Researcher: The site poses a mixed problem. Greasy and aromatic side chains run along a helical face, wanting close-fitting hydrophobic partners, while acids and an arginine among them want opposite charges. The target is an HTH merR-type domain-containing protein from Tetragenococcus; MerR-family proteins are typically DNA-binding transcription regulators. The binder is a 92-residue minibinder.

Target: MSYSIGELAKIVGMTVHGLRFYEKEGLVTPERQGKNRIYSEEDKKWIEFLIHMKETGMSIEDMKKYTELRQLEDPPVEELMQLYFYIEKRYKNS

Starting binder: MSKEEAKRRAREFLKEVAEEYEIDEKDYEEIEEKFGLSLEDVLEEVMSIIDEKWEAFKKAKDKKERRRIRRNIQGLIELRIVLIVLIRKEEQ

A model of the two together, with the target as the first chain:
Amino acid sequence: MSYSIGELAKIVGMTVHGLRFYEKEGLVTPERQGKNRIYSEEDKKWIEFLIHMKETGMSIEDMKKYTELRQLEDPPVEELMQLYFYIEKRYKNS
Amino acid sequence: MSKEEAKRRAREFLKEVAEEYEIDEKDYEEIEEKFGLSLEDVLEEVMSIIDEKWEAFKKAKDKKERRRIRRNIQGLIELRIVLIVLIRKEEQ
């Protein structure tokens, strides 16, 4: 199943502008059909996860870092643990 | 969100990460058992397992084993993120 930017925005509770911003920042890379963005089911799931990361208090920069790490074949575990401890600190203090 | 809906979403995500990151069957079973309690109990179990995996990673020397542990940690960290959000969204 695929989604237009307008359809996906409604489903995930974002604005069209917000989705374009995520693309600009490299957080999501939808396919194009002509000029139109086409989001896959996998793109939708990934965007839903990005929203969760934002909801834990992660900055856009932290989200970009994790997005890059996730694309690596074998991301450094120390970077993964830094994220884990960072979120633990914020969760405990909330 | 109701506790039932939050648990359903958490279970669904657990299945997704367990498949993608090849989470150990023993760990999967331990996590799944805690859904009989609360999402907070599930979260505590996940964090305990992450801590164990991190200690094991520091001791592991075999490249294949280190990669396996690393992927497990990655999946469990993603699950933890979702659990934190779902716990906050539960009705109170």

Modeller: Nothing here comes from the bench: structures and binding outcomes alike are a model's predictions. In the starting pose, binder helices 1, 3 and 4 meet the target. Each variant changes the best design so far, and its mutations are kept only if it is predicted to bind better.

Researcher: Start on helix 1. Is this binder a worse binder after tyrosine in place of Phe13 and aspartate in place of Glu20 than the starting design is?

Modeller: Yes, it is predicted to bind worse. Phe13 rests on the target's Phe49, and Glu20 forms a salt bridge with the target's Arg70; both contacts disappear. So do Tyr21's hydrogen bond to that arginine and Lys89's salt bridge to the target's Glu55. Aspartate's shorter side chain may not reach Arg70, but the pair can't be separated. The start remains the best design so far.

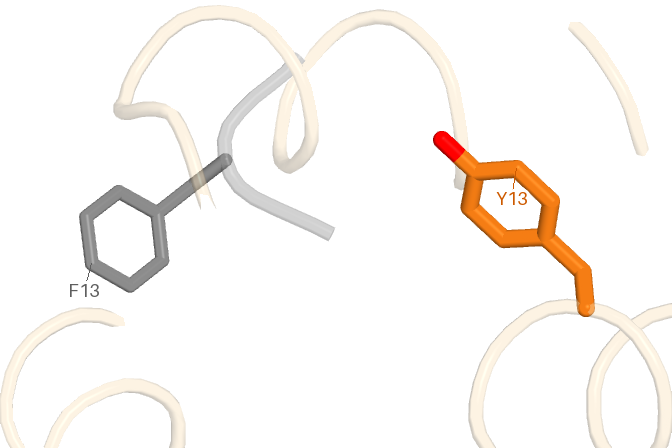
Tyrosine in place of Phe13, with the old side chain in gray and the new one in orange; target residues would be blue, but none is close enough to be drawn. Each close-up shows one of several predicted models, with close polar atoms joined by dashes; some don't hold up in repeat predictions, and the text doesn't count them.

Researcher: On helix 4, would alanine in place of the binder's Arg70 and valine in place of Ile81 make the binder better?

Modeller: Probably not; predicted binding looks unchanged. The binder's Arg70 pairs with the target's Asp74, hydrogen-bonds to the backbone of Pro75 and touches Val77. Alanine keeps only Val77. Valine at 81 still meets Phe49, His52 and Met53 but loses Ile87. The contacts alone don't explain why so much can go at so little cost. Neither mutation is kept.

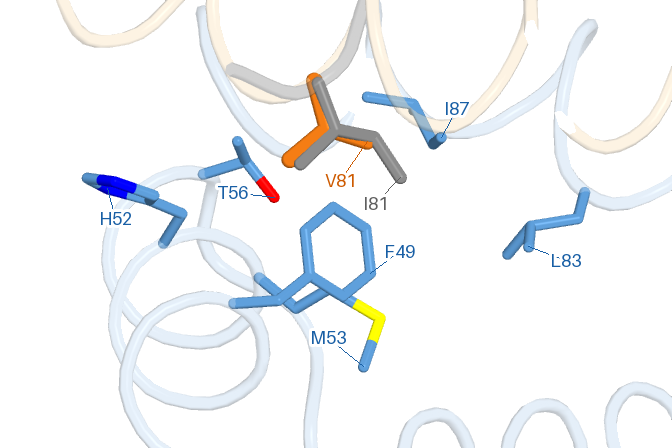
Valine in place of Ile81, near the target's Phe49, His52, Met53, Thr56, Leu83 and Ile87.

Researcher: Does the variant with phenylalanine in place of both Ile50, on helix 3, and Gln74, on helix 4, show enhanced affinity over the best design so far?

Modeller: No, diminished, by the model's estimate. Ile50 touches the target's Met81 and Tyr84; phenylalanine keeps only Tyr84. Gln74 hydrogen-bonds to Tyr66 and lies against Leu80. Its replacement gives up that bond for broader contact with Tyr66, Leu69, Arg70 and Leu80. Nearby, Ile77 loses Leu80 and Tyr84. Perhaps the bulkier rings disturb their neighbors. The best design is unchanged.

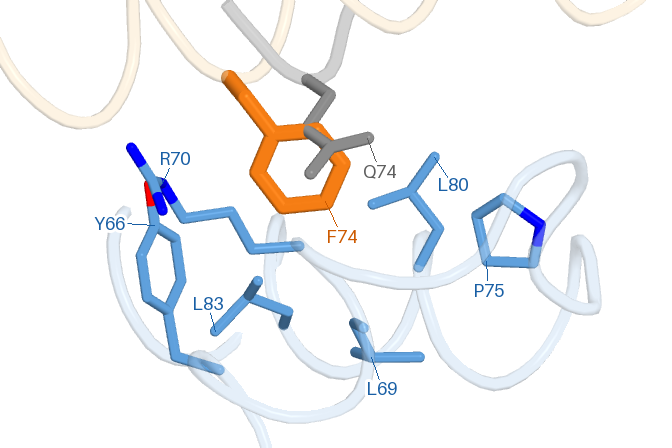
Phenylalanine in place of Gln74, near the target's Tyr66, Leu69, Arg70, Pro75, Leu80 and Leu83.

Researcher: Should phenylalanine in place of Leu43, on helix 3, and tryptophan in place of Glu78, on helix 4, go into the affinity-maturation round?

Modeller: No; together they seem to undermine predicted binding severely, and the model settles on no trustworthy pose. Leu43 only grazes the target's Tyr91. Glu78 does more: it contacts Phe49, hydrogen-bonds to Tyr66 and forms a salt bridge with Arg70. Tryptophan has no negative charge to offer that arginine, a likely part of the problem. Both mutations are dropped.

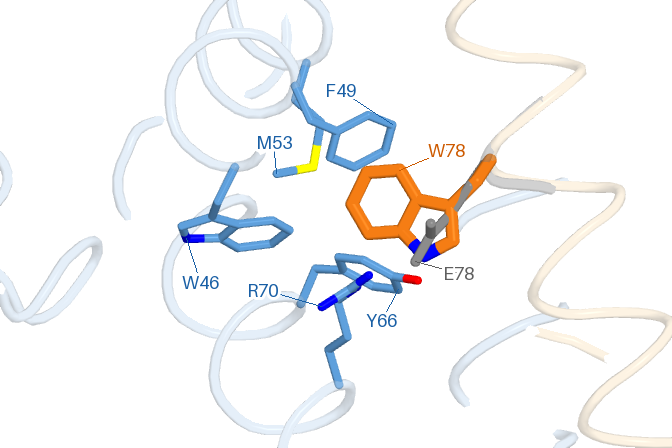
Tryptophan in place of Glu78, laid onto the earlier design's pose, near the target's Trp46, Phe49, Met53, Tyr66 and Arg70.

Researcher: Is this binder a worse binder after leucine in place of Trp54, on helix 3, and glutamate in place of Arg88, on helix 4, than the best design so far is?

Modeller: No, it is predicted to bind about the same. Trp54 covers the target's Val77 and Met81; leucine holds only Met81. Arg88's hydrogen bonds to Ser94 and to the backbone of Glu55 vanish, as does Ile81's contact with Ile87. Contacts are lost without a matching loss in binding, and the model's pose doesn't say why. The best design stands.

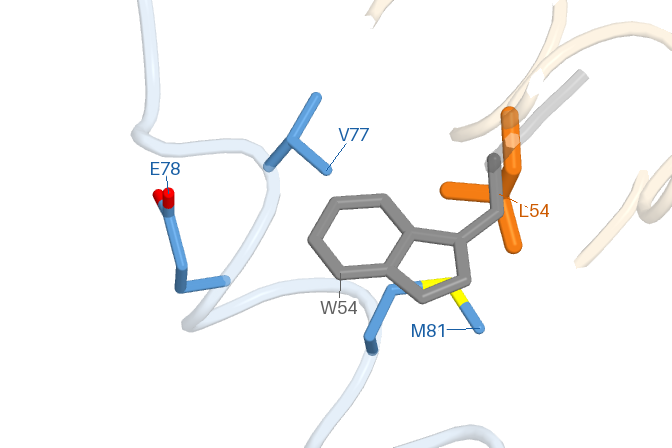
Leucine in place of Trp54, near the target's Val77, Glu78 and Met81.

Researcher: Would alanine in place of Phe13, on helix 1, and lysine in place of Arg67, on helix 4, make the binder better?

Modeller: Probably not; it looks unchanged in the prediction. Alanine at 13 no longer reaches the target's Phe49. Arg67 has a salt bridge with Glu73, which lysine reduces to a passing contact despite keeping the positive charge. Ile84 picks up Thr56. These edge contacts may simply contribute little. Neither mutation goes forward.

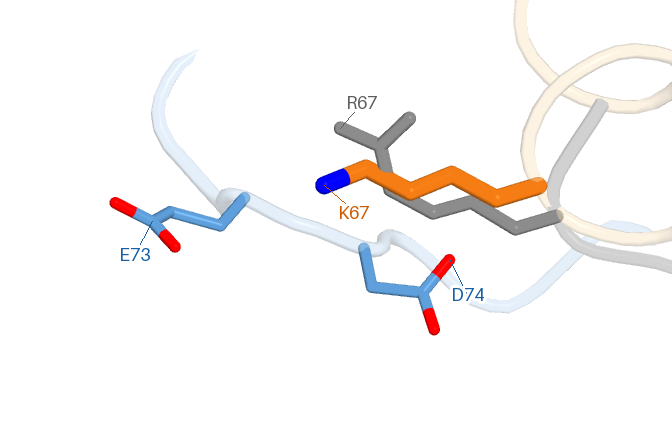
Lysine in place of Arg67, near the target's Glu73 and Asp74.

Researcher: Does the variant with aspartate in place of Glu20 and methionine in place of Gln74 show enhanced affinity over the best design so far?

Modeller: No, it is predicted to be greatly diminished. Aspartate again lacks the salt bridge to the target's Arg70. Methionine touches Arg70, Pro75 and Leu80 but cannot replace glutamine's hydrogen bond to Tyr66. Losing polar partners on both helices may be the cause, though the shares of blame are unknown. The starting design is still the best.

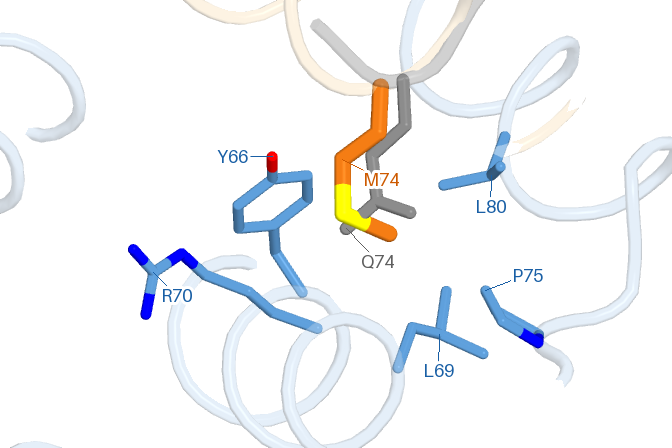
Methionine in place of Gln74, near the target's Tyr66, Leu69, Arg70, Pro75 and Leu80.

Researcher: Should phenylalanine in place of Tyr21, on helix 1, and arginine in place of Lys89, on helix 4, go into the affinity-maturation round?

Modeller: Yes; the pair seems to boost predicted binding. Phenylalanine gives up the hydrogen bond to the target's Arg70 and now just brushes it, while Glu78 gains contact with the same residue. Arginine at 89 keeps the salt bridge to Glu55. The contacts don't show which mutation helps. Both carry forward, so the best design now has Phe21 and Arg89.

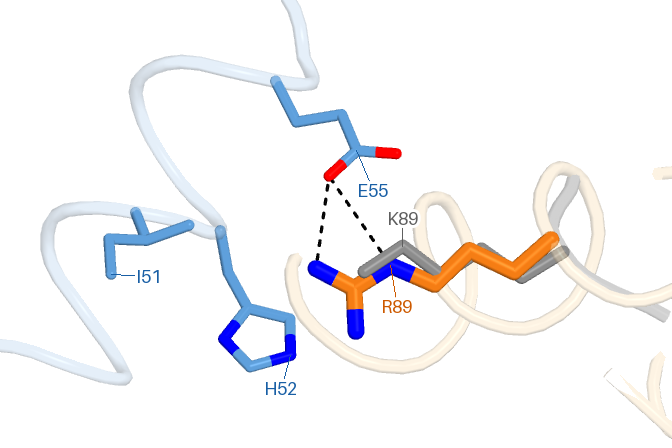
Arginine in place of Lys89, near the target's Ile51, His52 and Glu55.

Researcher: Is this binder a worse binder after lysine in place of Glu16, on helix 1, and leucine in place of Val82, on helix 4, than the best design so far is?

Modeller: Yes, far worse, according to the model. Glu16 sits loosely by the target's Lys45, and its replacement finds no steady partner. Val82 lies against Phe49 and His52; leucine keeps only His52. Gln74 also loses its hydrogen bond to Tyr66. Leucine may be too large for valine's place, but the lysine could contribute too. Neither is kept.

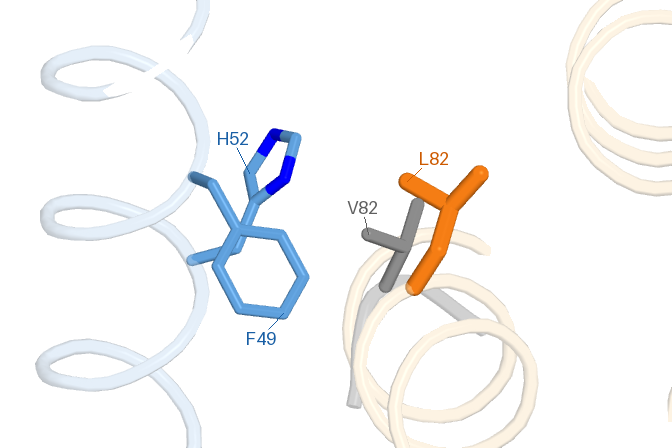
Leucine in place of Val82, near the target's Phe49 and His52.

Researcher: Would tyrosine in place of Glu78 and asparagine in place of Arg88, both on helix 4, make the binder better?

Modeller: Probably not; it looks much worse, and again the model offers no pose to rely on. Glu78 was engaging the target's Phe49, Tyr66 and Arg70, the last through a salt bridge. Arg88 was hydrogen-bonding to Ser94 and the backbone of Glu55. Tyrosine cannot supply glutamate's negative charge, which may matter most, since position 88 tolerated glutamate in an earlier pair. That remains an inference, and the best design doesn't change.

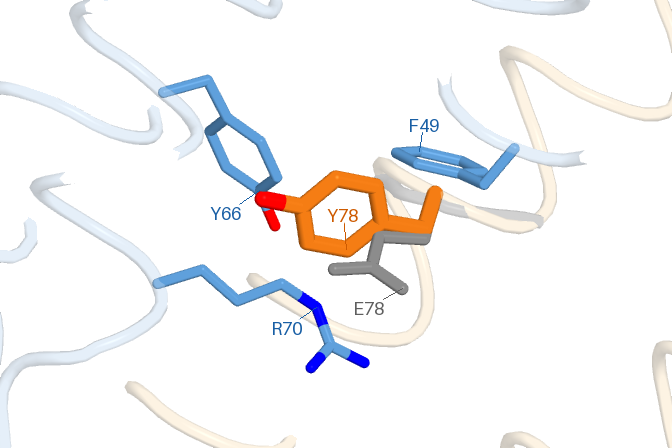
Tyrosine in place of Glu78, laid onto the earlier design's pose, near the target's Phe49, Tyr66 and Arg70.

Researcher: Does the variant with alanine in place of Ile77 and phenylalanine in place of Ile84, also on helix 4, show enhanced affinity over the best design so far?

Modeller: No, strongly diminished in the prediction, with no dependable pose. Ile77 fills space against the target's Leu80 and Tyr84, and Ile84 touches Tyr91. One replacement is much smaller and the other bulkier, so poor fit is a plausible cause, but the pair doesn't show at which position. Both isoleucines stay.

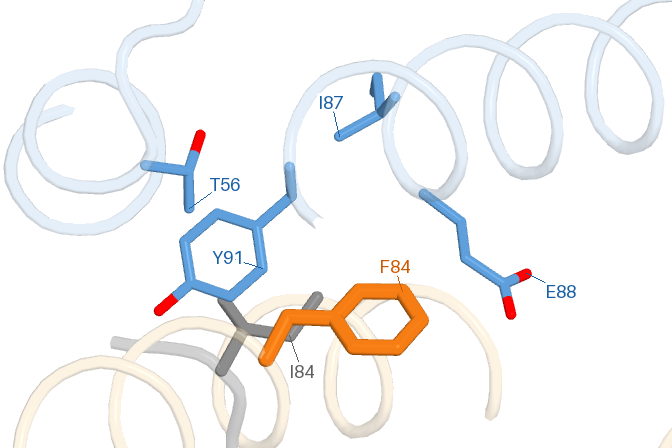
Phenylalanine in place of Ile84, near the target's Thr56, Ile87, Glu88 and Tyr91.

Researcher: Should aspartate in place of Phe21, on helix 1, and histidine in place of Val85, on helix 4, go into the affinity-maturation round?

Modeller: No; they seem to undermine predicted binding badly. Aspartate makes no steady contact, even with the target's Arg70 nearby. Histidine keeps valine's contacts with His52 and Glu55 and adds a hydrogen bond to His52. Elsewhere, Phe13 loses Phe49, Glu20 loses its salt bridge to Arg70, and Asp51 loses a hydrogen bond to Tyr84. Those losses may outweigh the new bond. Phe21 and Val85 remain.

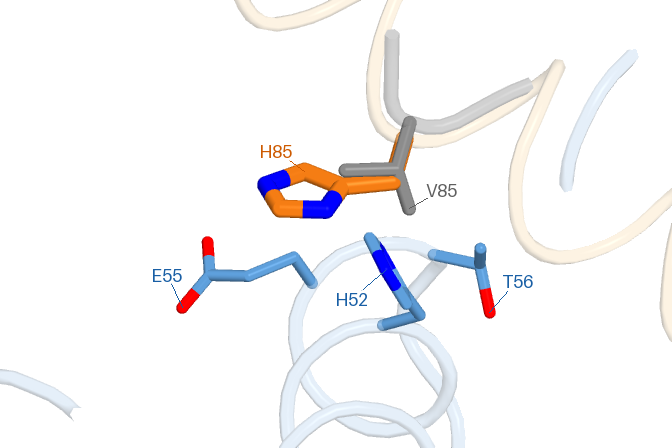
Histidine in place of Val85, near the target's His52, Glu55 and Thr56.

Researcher: Is this binder a worse binder after lysine in place of Glu45 and arginine in place of Asp51, both on helix 3, than the best design so far is?

Modeller: No, it is predicted to bind better. Position 45 has no steady contact before or after. Asp51 hydrogen-bonds to the target's Tyr84; arginine swaps that for a salt bridge with Glu88, and Met47 gains contact with Tyr84. A positive charge plausibly suits acidic Glu88 better than aspartate did, though lysine's share is unknown. Lys45 and Arg51 join the best design.

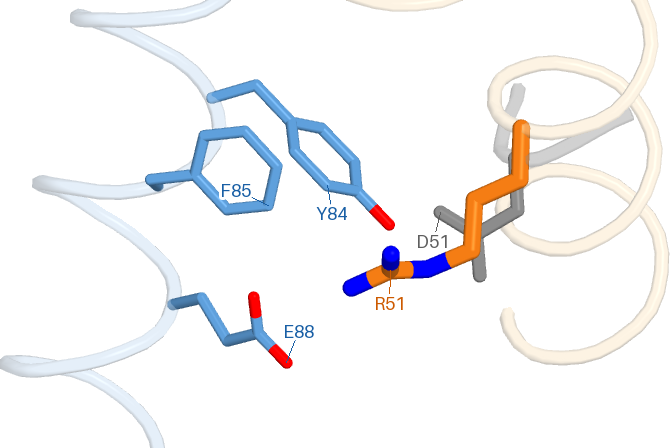
Arginine in place of Asp51, near the target's Tyr84, Phe85 and Glu88.

Researcher: Would leucine in place of Arg80 and lysine in place of Arg88, both on helix 4, make the binder better?

Modeller: Probably, yes, on the model's evidence. Arg80 hydrogen-bonds to the backbone of the target's Tyr84 and touches Glu88. Leucine drops both but lies against Tyr84 and Ile87. Lysine at 88 gives up the bond to Ser94 and only skims Glu55. Ile77 also gains Leu83. Leucine's greasy side chain probably suits Ile87, though the gain belongs to the pair. Leu80 and Lys88 are carried forward.

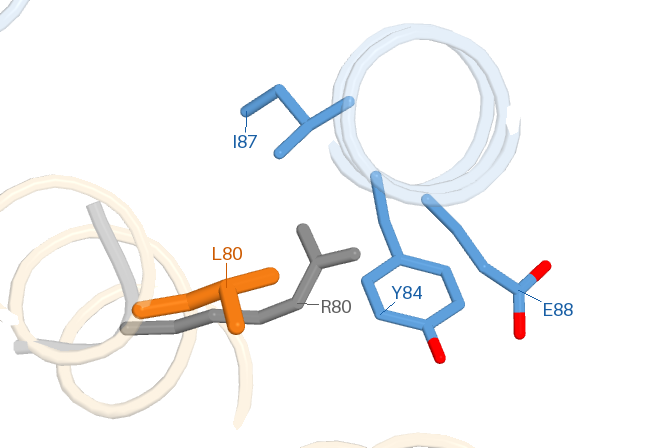
Leucine in place of Arg80, near the target's Tyr84, Ile87 and Glu88.

Researcher: Does the variant with alanine in place of Glu44 and tryptophan in place of Arg51, both on helix 3, show enhanced affinity over the best design so far?

Modeller: No, comparable, as predicted. Position 44 touches nothing steadily either way. Tryptophan loses Arg51's salt bridge to the target's Glu88 and its contact with Tyr84, but reaches Phe85. That aromatic contact may make up for the lost charge pairing. The best design keeps Glu44 and Arg51.

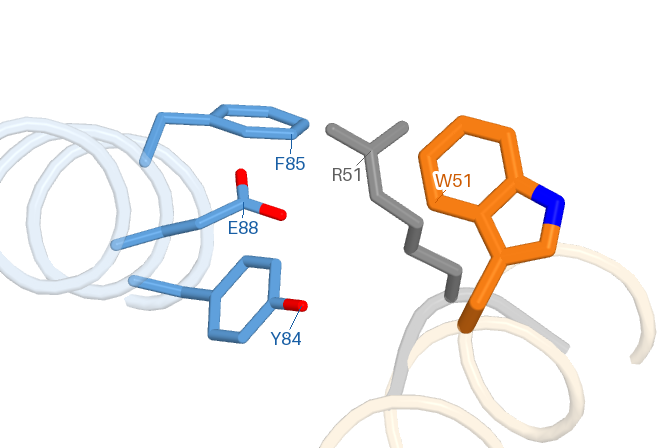
Tryptophan in place of Arg51, near the target's Tyr84, Phe85 and Glu88.

Researcher: Should valine in place of Ile50, on helix 3, and arginine in place of Gln74, on helix 4, go into the affinity-maturation round?

Modeller: No; they seem to undermine predicted binding. Valine still meets the target's Met81 and Tyr84. Arginine at 74 keeps Leu80 but loses the hydrogen bond to Tyr66 and sits close to the target's Arg70. Glu20's salt bridge to that residue is lost too. Repulsion between like charges is a reasonable suspicion. Ile50 and Gln74 stay.

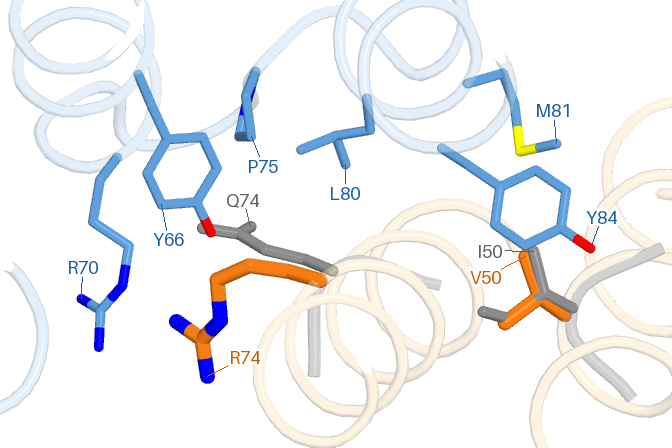
Arginine in place of Gln74 and valine in place of Ile50, near the target's Tyr66, Arg70, Pro75, Leu80, Met81 and Tyr84.

Researcher: Is this binder a worse binder after lysine in place of Arg11, on helix 1, and tyrosine in place of Trp54, on helix 3, than the best design so far is?

Modeller: No, the model expects about the same binding. Position 11 has no steady contact before or after. Tyrosine keeps Trp54's contact with the target's Met81 and adds Val77, while Ile73 loses Met81. A smaller aromatic ring seems able to do the same job here. Without a gain, neither mutation is adopted.

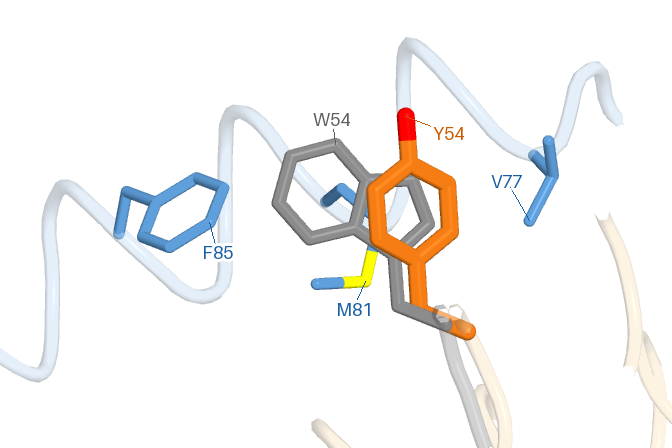
Tyrosine in place of Trp54, near the target's Val77, Met81 and Phe85.

Researcher: Would leucine in place of Gln74 and phenylalanine in place of Glu78, both on helix 4, make the binder better?

Modeller: Probably not; it looks far worse in the prediction. Leucine touches the target's Tyr66, Leu69, Arg70 and Leu80, and its backbone hydrogen-bonds to Tyr66. Phenylalanine keeps Phe49 but loses Tyr66 and the salt bridge to Arg70. Phe13 loses Phe49, and Val82 loses His52. Added greasy contact apparently doesn't repay the lost polar ones. Both mutations are rejected.

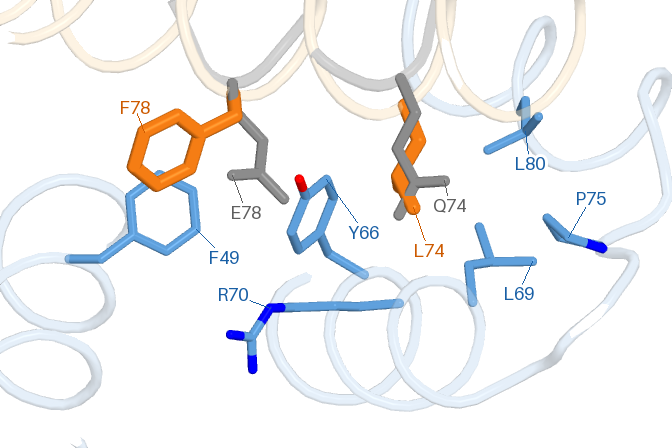
Leucine in place of Gln74 and phenylalanine in place of Glu78, near the target's Phe49, Tyr66, Leu69, Arg70, Pro75 and Leu80.

Researcher: Which design does that leave as the overall best?

Modeller: The one carrying Phe21, Lys45, Arg51, Leu80, Lys88 and Arg89. It is predicted to bind far better than the start, and the model is confident of its interface.

Final binder: MSKEEAKRRAREFLKEVAEEFEIDEKDYEEIEEKFGLSLEDVLEKVMSIIREKWEAFKKAKDKKERRRIRRNIQGLIELLIVLIVLIKREEQ

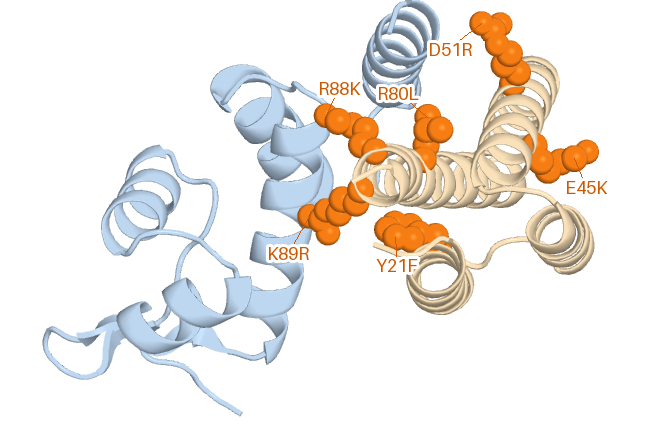
The whole final complex, with the target in pale blue, the binder in pale orange, and the side chains that differ from the start as orange spheres.

Researcher: What does this target want from a binder?

Modeller: The predictions favor a snug greasy core on helix 4, with charges placed where they find partners. Ile77, Ile81, Val82, Ile84 and Val85 cover the target's hydrophobic face. Valine is tolerated at 81, but the pairs that altered 77 and 84, 82, or 85 all fared far worse, so those are best left alone. Leucine at 80 looks suitable beside Tyr84 and Ile87.

Researcher: And the polar positions?

Modeller: Keep glutamate at 78, facing the target's Arg70 and Tyr66; every aromatic tried there came with a severe predicted loss. Keep glutamine at 74 for Tyr66: phenylalanine, methionine, arginine and leucine all appeared in losing pairs. Glutamate at 20 also looks preferable to aspartate. All of these changes had partners, so the blame is shared. Positive charge suits 89, opposite Glu55, and 51, opposite Glu88, though tryptophan at 51 is predicted to do as well.

Researcher: Where is there freedom?

Modeller: Position 54 accepts tryptophan, tyrosine or leucine in the predictions. Alanine was tolerated at 13 and at the binder's Arg70, each within a pair. Above all, avoid trading a paired charge or hydrogen bond near the target's Arg70 and Tyr66 for greasy bulk: more contact there did not mean better predicted binding.